# Shaping a minibinder against a polyketide cyclase

The binder covers a mixed surface on a polyketide cyclase from Roseobacteraceae: an exposed strand edge, a helical stretch rich in tryptophan and arginine, and neighbouring hydrophobic loops. It meets them with two helices and a short strand, in a chain of 66 residues.

Target sequence: MRHPLSQACHAGKPHGQGARQFARFQGVPHQCRLQVRERVVKRTLTFRHVYPVDPDRLFELVTDLDTLEAVTKPWMRFDHLPSGPVREGQVIDVDMSLFGLFPARPYKIVVTKCAGSQHVMTSDETGMGSHLVHMLEVHPSGEGSAELVDRIEVEAGWAAPLVAMWLWLTHRWRHHVRLRLLRRLAEQPE

Starting binder: QKKEDLIERAKEILELFEDAMEYFFDDDDYFEDDDGDNPEEFKKNMKKFMKFIKKALQAFIKKQAQ

The predicted pose of the binder on its target:
């Protein structure tokens, strides 16, 4: 059910902390601290970046694991990362080392949706004390251009602000690397 | 040899942070955080965070070189 449903933010409409107003989920119904629960520790970050390629090419670029490795490698090293385009249902179990300096730790990526005709991909990422639901969309953005939208739901408890800063940094880095890659390809058209 | 590889990797990461500081704060790329600080406060905190990481890496490199 829901504990999954935000297990971090809370224990659902029902559950175990209560006081005076009415019940909680696993315990005595009370309301005080639980009522503030609409403030879940889940944050949603949205990034939008425009690239000088058509939507099909952009989607192909951003859903290829070889490109993923290339744009994240300095910040994170993935051991045992598969190559090639992702596919729906793919389970990617890797060991991830921050900067390649710290001990590698398990990291799991599950591609829950990959609809190339709609330019949509969704994945669940678990590791490093966080759970991320990443929704990726590519939209046309005028002649020969496309917009990448990354929407990331972060569940990391007290660490959520740190994860947000990390995602900000890495997604801006990815954008700059992709632009450099695309510029080099445009300079070699023939 | 192992120690030299770690130092070299740390220097590469330090250069990465220096490049990031040069490029990322001059861009007005779209970013939204539905539960976070306003954009200016977030950017201010990001600068502090990155400077802290840079100092930690510099200290690591210096210690490993001894």

All structures and binding effects here come from a computer model, with nothing measured. Each step alters the best design so far and is judged against it. Changed residues are always the binder's, and the partners they touch are the target's.

## Step 1: D33Y + M46Q

On the binder's strand, D33 forms a salt bridge with target R43 and touches L45. In the second helix, M46 lies against M165 and W168. What do D33Y + M46Q do?

Prediction: Affinity is expected to rise sharply, and both changes are kept. Y33 hydrogen-bonds to R43, retains L45 and reaches A164, while Q46 keeps methionine's partners. The ring may suit this partly nonpolar patch better than a carboxylate, though neither change is tested alone.

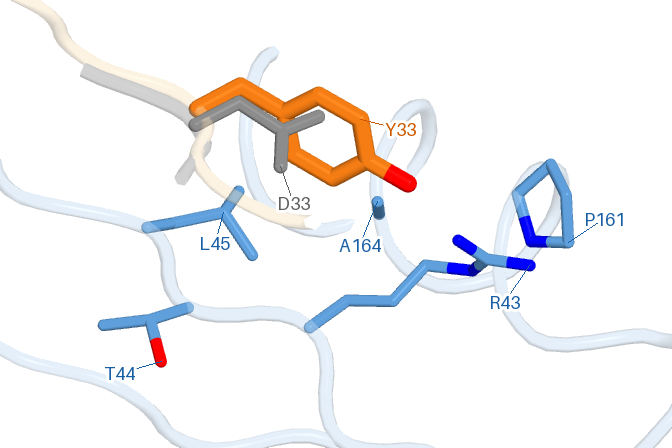
D33Y near R43, L45 and A164, with the old side chain gray, the new one orange and target residues blue. Throughout, dashed lines are the polar contacts of just the one model drawn; the description keeps to bonds found in a majority of the models.

## Step 2: F42L + F60Y

In the second helix, F42 touches target A164 and M165, and F60 rests on L101 and F102. How do F42L + F60Y fare?

Prediction: The model finds binding more likely, so both carry forward. L42 only grazes M165, while Y60 keeps the ring contacts and hydrogen-bonds to the backbone of L101. That bond could explain the pair's gain.

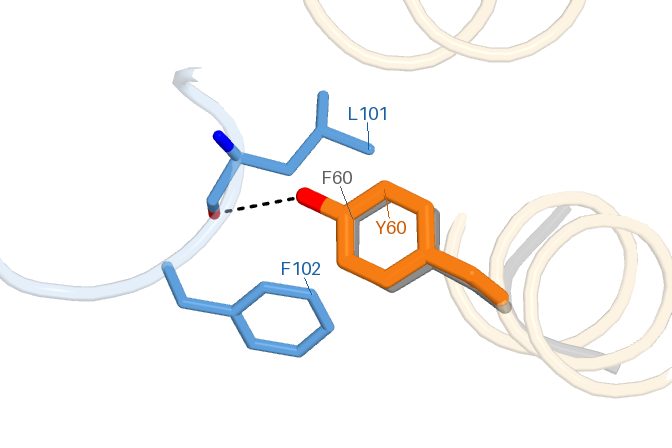
F60Y beside target L101 and F102.

## Step 3: L6Y + L57K

L6, in the first helix, touches target L101, and L57, in the second, touches F99. What follows from L6Y + L57K?

Prediction: Predicted affinity falls steeply, and the pair is dropped. The model cannot place the binder reliably. Extra bulk or a charge against this hydrophobic loop might be responsible, but no contacts are available to check.

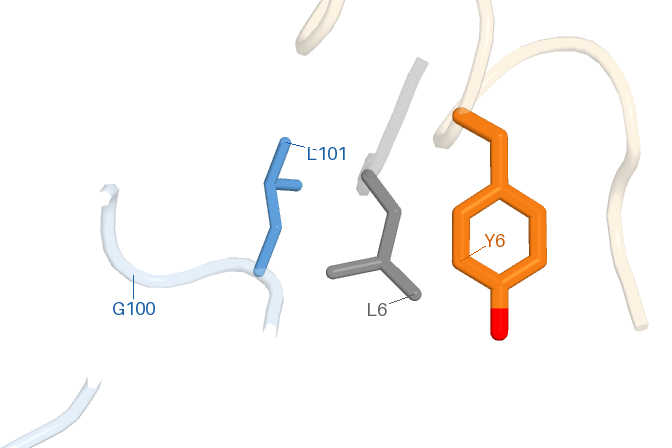
L6Y near target G100 and L101.

## Step 4: Y23A + F24N

Y23, ending the first helix, touches target H176. The loop residue F24 sits among W168, L169, R172 and W173. Both hydrogen-bond to R172 through their backbones. What about Y23A + F24N?

Prediction: These changes are expected to reduce affinity and are discarded. A23 keeps its backbone bond but loses H176, and N24 merely brushes R172. Removing both rings probably leaves the target's helix poorly covered.

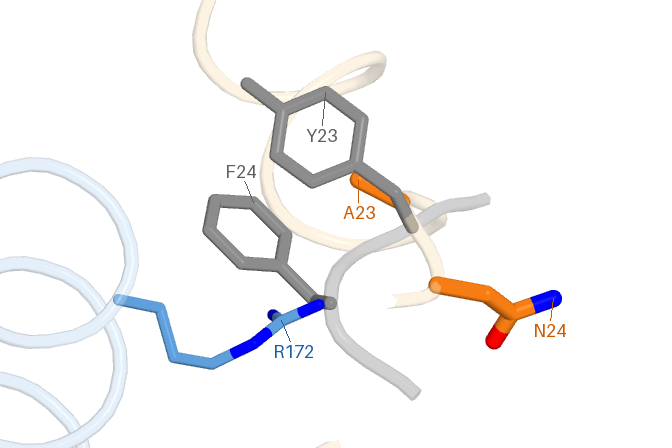
F24N and Y23A near target R172, with the old binder laid onto the new pose.

## Step 5: R9Y + F49G

R9, in the first helix, hydrogen-bonds to the backbone of target F99 and touches G100 and L101. F49, in the second, contacts L162, M165, W166 and L169. How does the binder respond to R9Y + F49G?

Prediction: It is less likely to bind, by the model, so neither stays. The pose shifts, with Y9 retaining the bond to F99 and G49 making little contact. Glycine plausibly leaves a hydrophobic gap and loosens the helix.

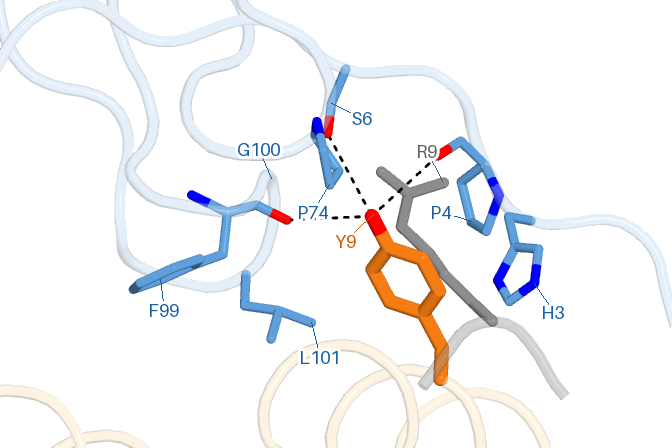
R9Y near target P74, F99, G100 and L101.

## Step 6: D34N + Y60S

D34, just past the binder's strand, hydrogen-bonds to the backbone and side chain of target T44. Y60 holds L101 and F102. Where do D34N + Y60S lead?

Prediction: Modelled affinity drops a long way, and the pair is rejected. N34 keeps its bonds to T44's backbone but loses the one to its side chain. S60 scarcely reaches L101, so the missing ring and hydrogen bond may contribute, consistent with step 2.

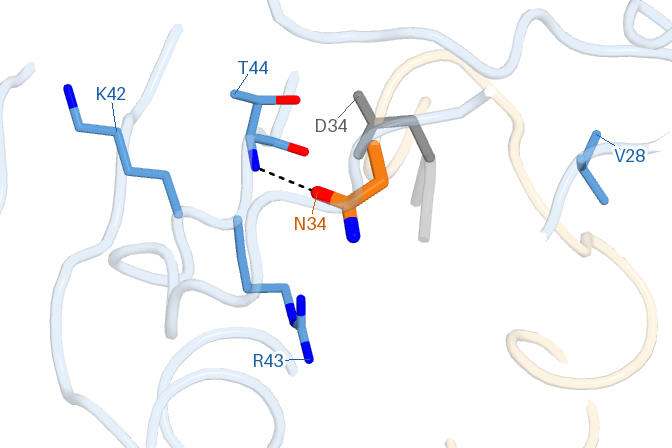
D34N beside target K42, R43 and T44.

## Step 7: R9V + D26N

R9 reaches the target loop from F99 to L101, while the binder's loop residue D26 only skims R172. What happens with R9V + D26N?

Prediction: Binding becomes far less likely in the model, and both are abandoned. No dependable pose emerges. Valine cannot make the side-chain hydrogen bond that arginine and tyrosine offer, a possible cause, although D26N also removes a charge near R172.

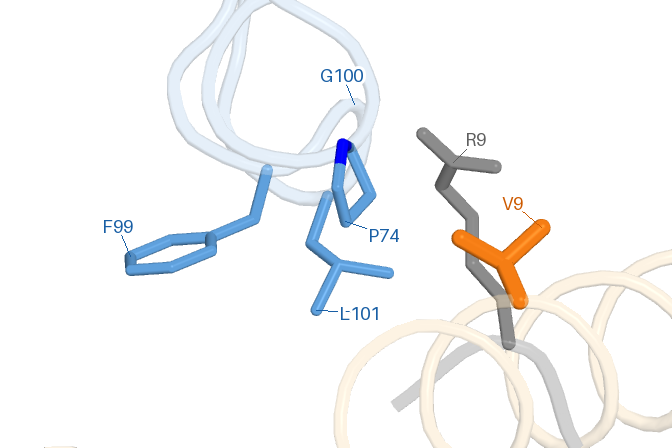
R9V near target F99, G100 and L101.

## Step 8: Y30M + D35A

On the strand, Y30 touches target F47 and R48 and pairs with the R48 backbone. In the following loop, D35 touches R43. Do Y30M + D35A matter?

Prediction: Predicted affinity is about the same, so the best design so far stands. M30 loses F47 but preserves the backbone pairing, and A35 still touches R43. The pairing seems to matter more than the ring.

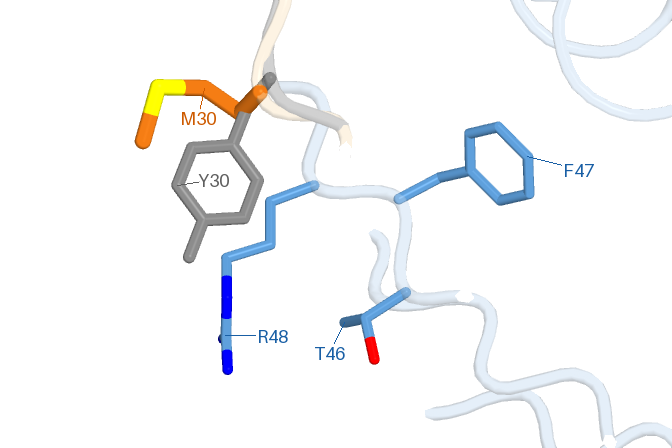
Y30M beside target T46, F47 and R48.

## Step 9: Q1M + F17L

Q1, at the binder's tip, has no lasting partner. F17, in the first helix, touches target W75 and L169. What comes of Q1M + F17L?

Prediction: The pair is expected to enhance affinity and is adopted. M1 grazes G100, and L17 keeps W75 but loses L169. Nearby, binder I13 gains W75, and L16 gains P74 and W173. The smaller leucine may let the helix settle better, though its share is not isolated.

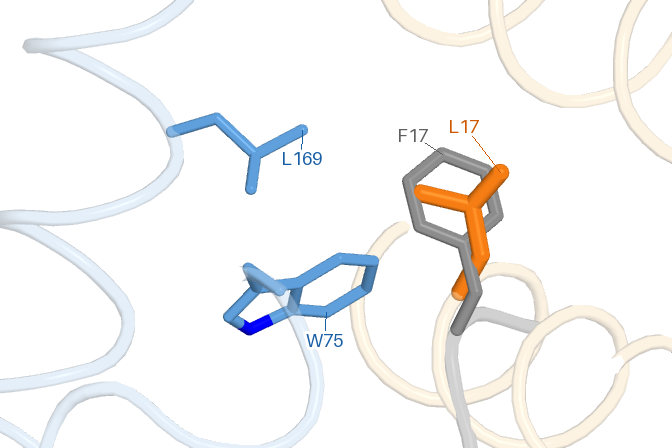
F17L near target W75 and L169.

## Step 10: Y23W + D29K

Y23 rests on target H176, and the loop residue D29 forms a salt bridge with R172. What is the effect of Y23W + D29K?

Prediction: Predicted affinity falls, and neither is retained. W23 adds contact with W173, but K29 finds no stable partner, and binder D27 also loses its salt bridge to R172. Reversing a charge beside that arginine is a likely cost, and tryptophan may be another.

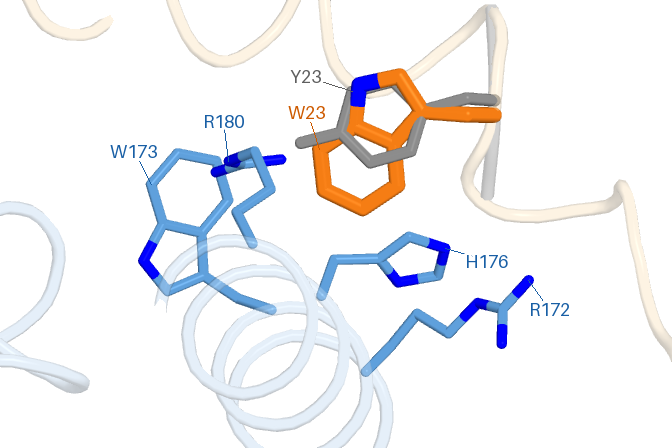
Y23W among target R172, W173, H176 and R180.

## Step 11: E22D + N45M

E22, in the first helix, has no regular target contact. N45, in the second, just reaches M165. How do E22D + N45M compare?

Prediction: The model sees little difference, and the pair is set aside. D22 remains unengaged, while the binder's M45 settles against M165. That added contact brings no evident benefit, perhaps because it is peripheral.

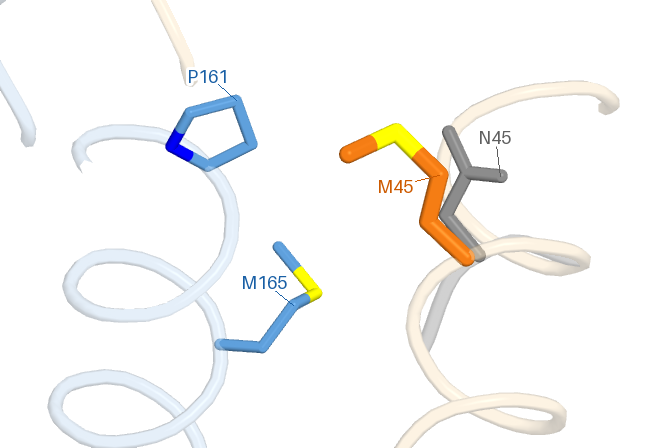
N45M near target P161 and M165.

## Step 12: I13A + N45D

I13, in the first helix, touches target P74, W75 and F99, while N45 brushes M165. What changes with I13A + N45D?

Prediction: Expected affinity holds roughly steady, and the changes are not taken up. A13 retains only P74, and D45 stays marginal. Binder R9 moves its hydrogen bond from F99 to G100. The contacts do not explain why the lost packing costs so little.

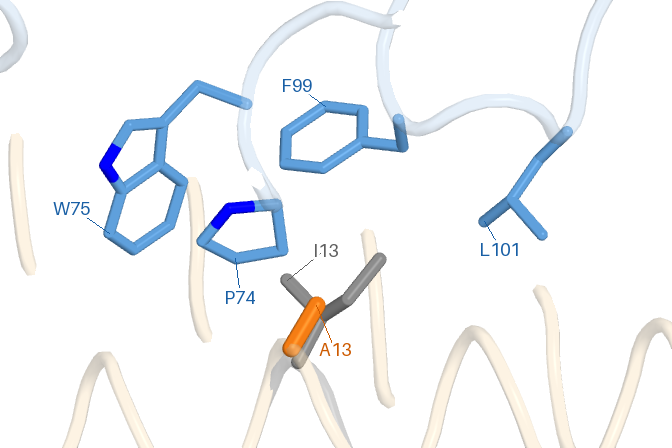
I13A near target P74, W75 and F99.

## Step 13: Y23L + I53T

Y23 contacts target H176, and I53, in the second helix, lies against F99. What do Y23L + I53T bring?

Prediction: By the model, binding is less likely, so both are dropped. L23 still touches H176, but T53 hardly meets F99. A smaller, polar side chain probably suits that phenylalanine poorly, although losing the tyrosine could also count.

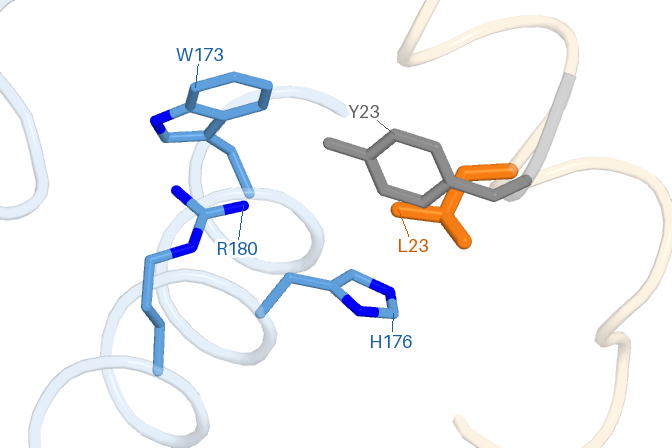
Y23L near target W173, H176 and R180.

## Step 14: E32F + Y33F

On the strand, E32 pairs with the backbone of target T46. Y33 hydrogen-bonds to R43 and touches L45 and A164. What results from E32F + Y33F?

Prediction: Computed affinity is essentially unchanged, and neither carries forward. F33 takes over the pairing with T46, while F32 meets F47 and W168. The strand appears to slide by one residue into a comparable arrangement.

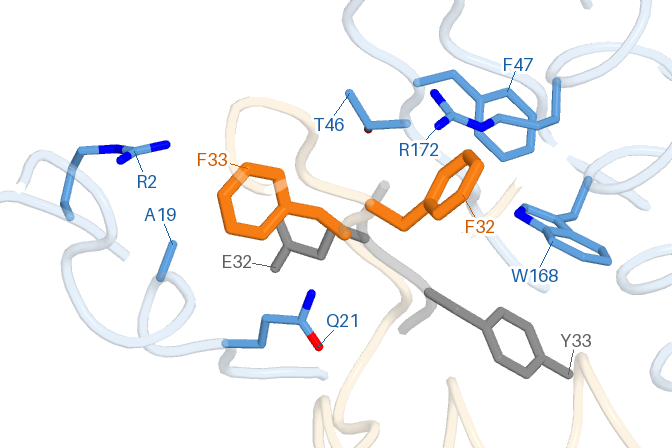
Y33F and E32F near target T46, F47 and W168, with the old binder laid onto the new pose.

## Step 15: I13T + D27E

I13 sits against target P74, W75 and F99, and the loop residue D27 forms a salt bridge with R172. What about I13T + D27E?

Prediction: Binding is about as likely as before in the model, so the best design so far remains. T13 keeps the same partners, and E27 keeps the salt bridge. Position 13 again looks tolerant, and either acid seems to serve at 27.

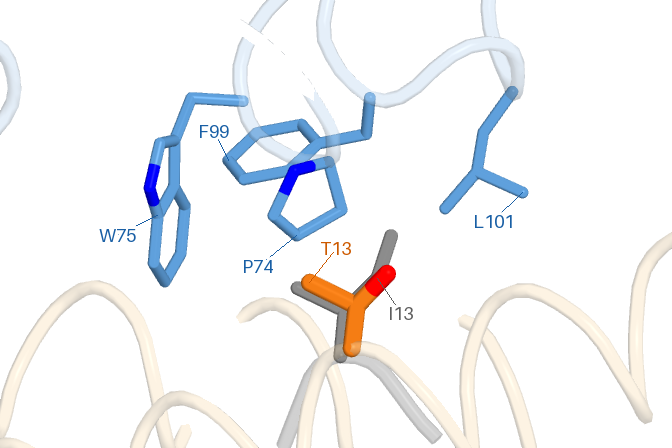
I13T near target P74, W75 and F99.

## Step 16: Y23F + Y33F

Y23 touches target H176, while Y33 lies on L45 and A164 and hydrogen-bonds to R43. How do Y23F + Y33F, each removing a hydroxyl, turn out?

Prediction: They are expected to reduce affinity and are not kept. F23 gains W173, F33 keeps its packing but loses the R43 bond, and binder D27 loses its salt bridge. Either hydroxyl could matter, since Y33F is tolerated in step 14 only alongside another change and a rearranged strand.

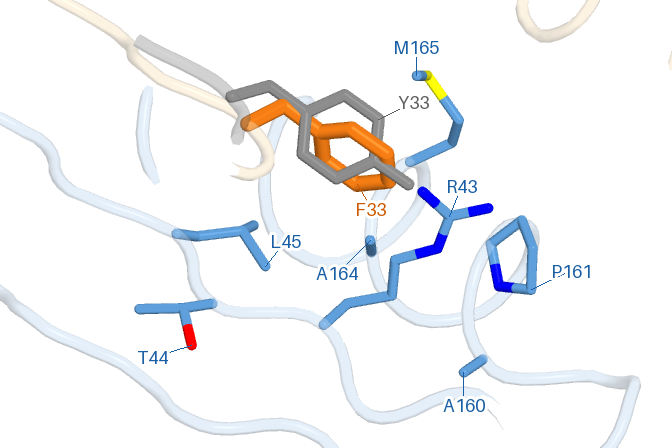
Y33F near target R43, L45 and A164.

## What this target wants

The best design overall comes from step 9 and carries Q1M + F17L + D33Y + F42L + M46Q + F60Y. Its modelled interface is confident, and its predicted affinity is far above the starting binder's.

Final binder: MKKEDLIERAKEILELLEDAMEYFFDDDDYFEYDDGDNPEELKKNQKKFMKFIKKALQAYIKKQAQ

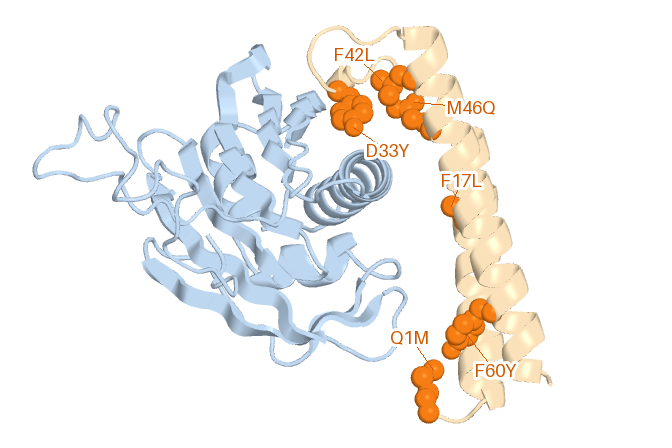
The final complex, with the target pale blue, the binder pale orange and side chains that differ from the start as orange spheres.

The predictions favor a binder strand paired with the target's T44 to R48 edge, with tyrosine at 33 against R43. On the target's helical face they favor large hydrophobic groups, supplied by binder F24, F31 and F49, and acids at 27 and 29 beside R172. Tyrosine appears preferred at 23, since every replacement comes with lower predicted affinity, though always alongside another change.

For the target loop from F99 to F102, the predictions favor nonpolar residues at binder positions 6, 53 and 57, with R9 and Y60 hydrogen-bonding to its backbone. Leucine at 17 suits W75, while positions 13, 22, 30, 35 and 45 tolerate the substitutions tried. As far as paired changes can show, the things to avoid are stripping rings from 24, 49 or 60, placing positive charge beside R172, and putting polar or charged groups at 53 or 57 against F99.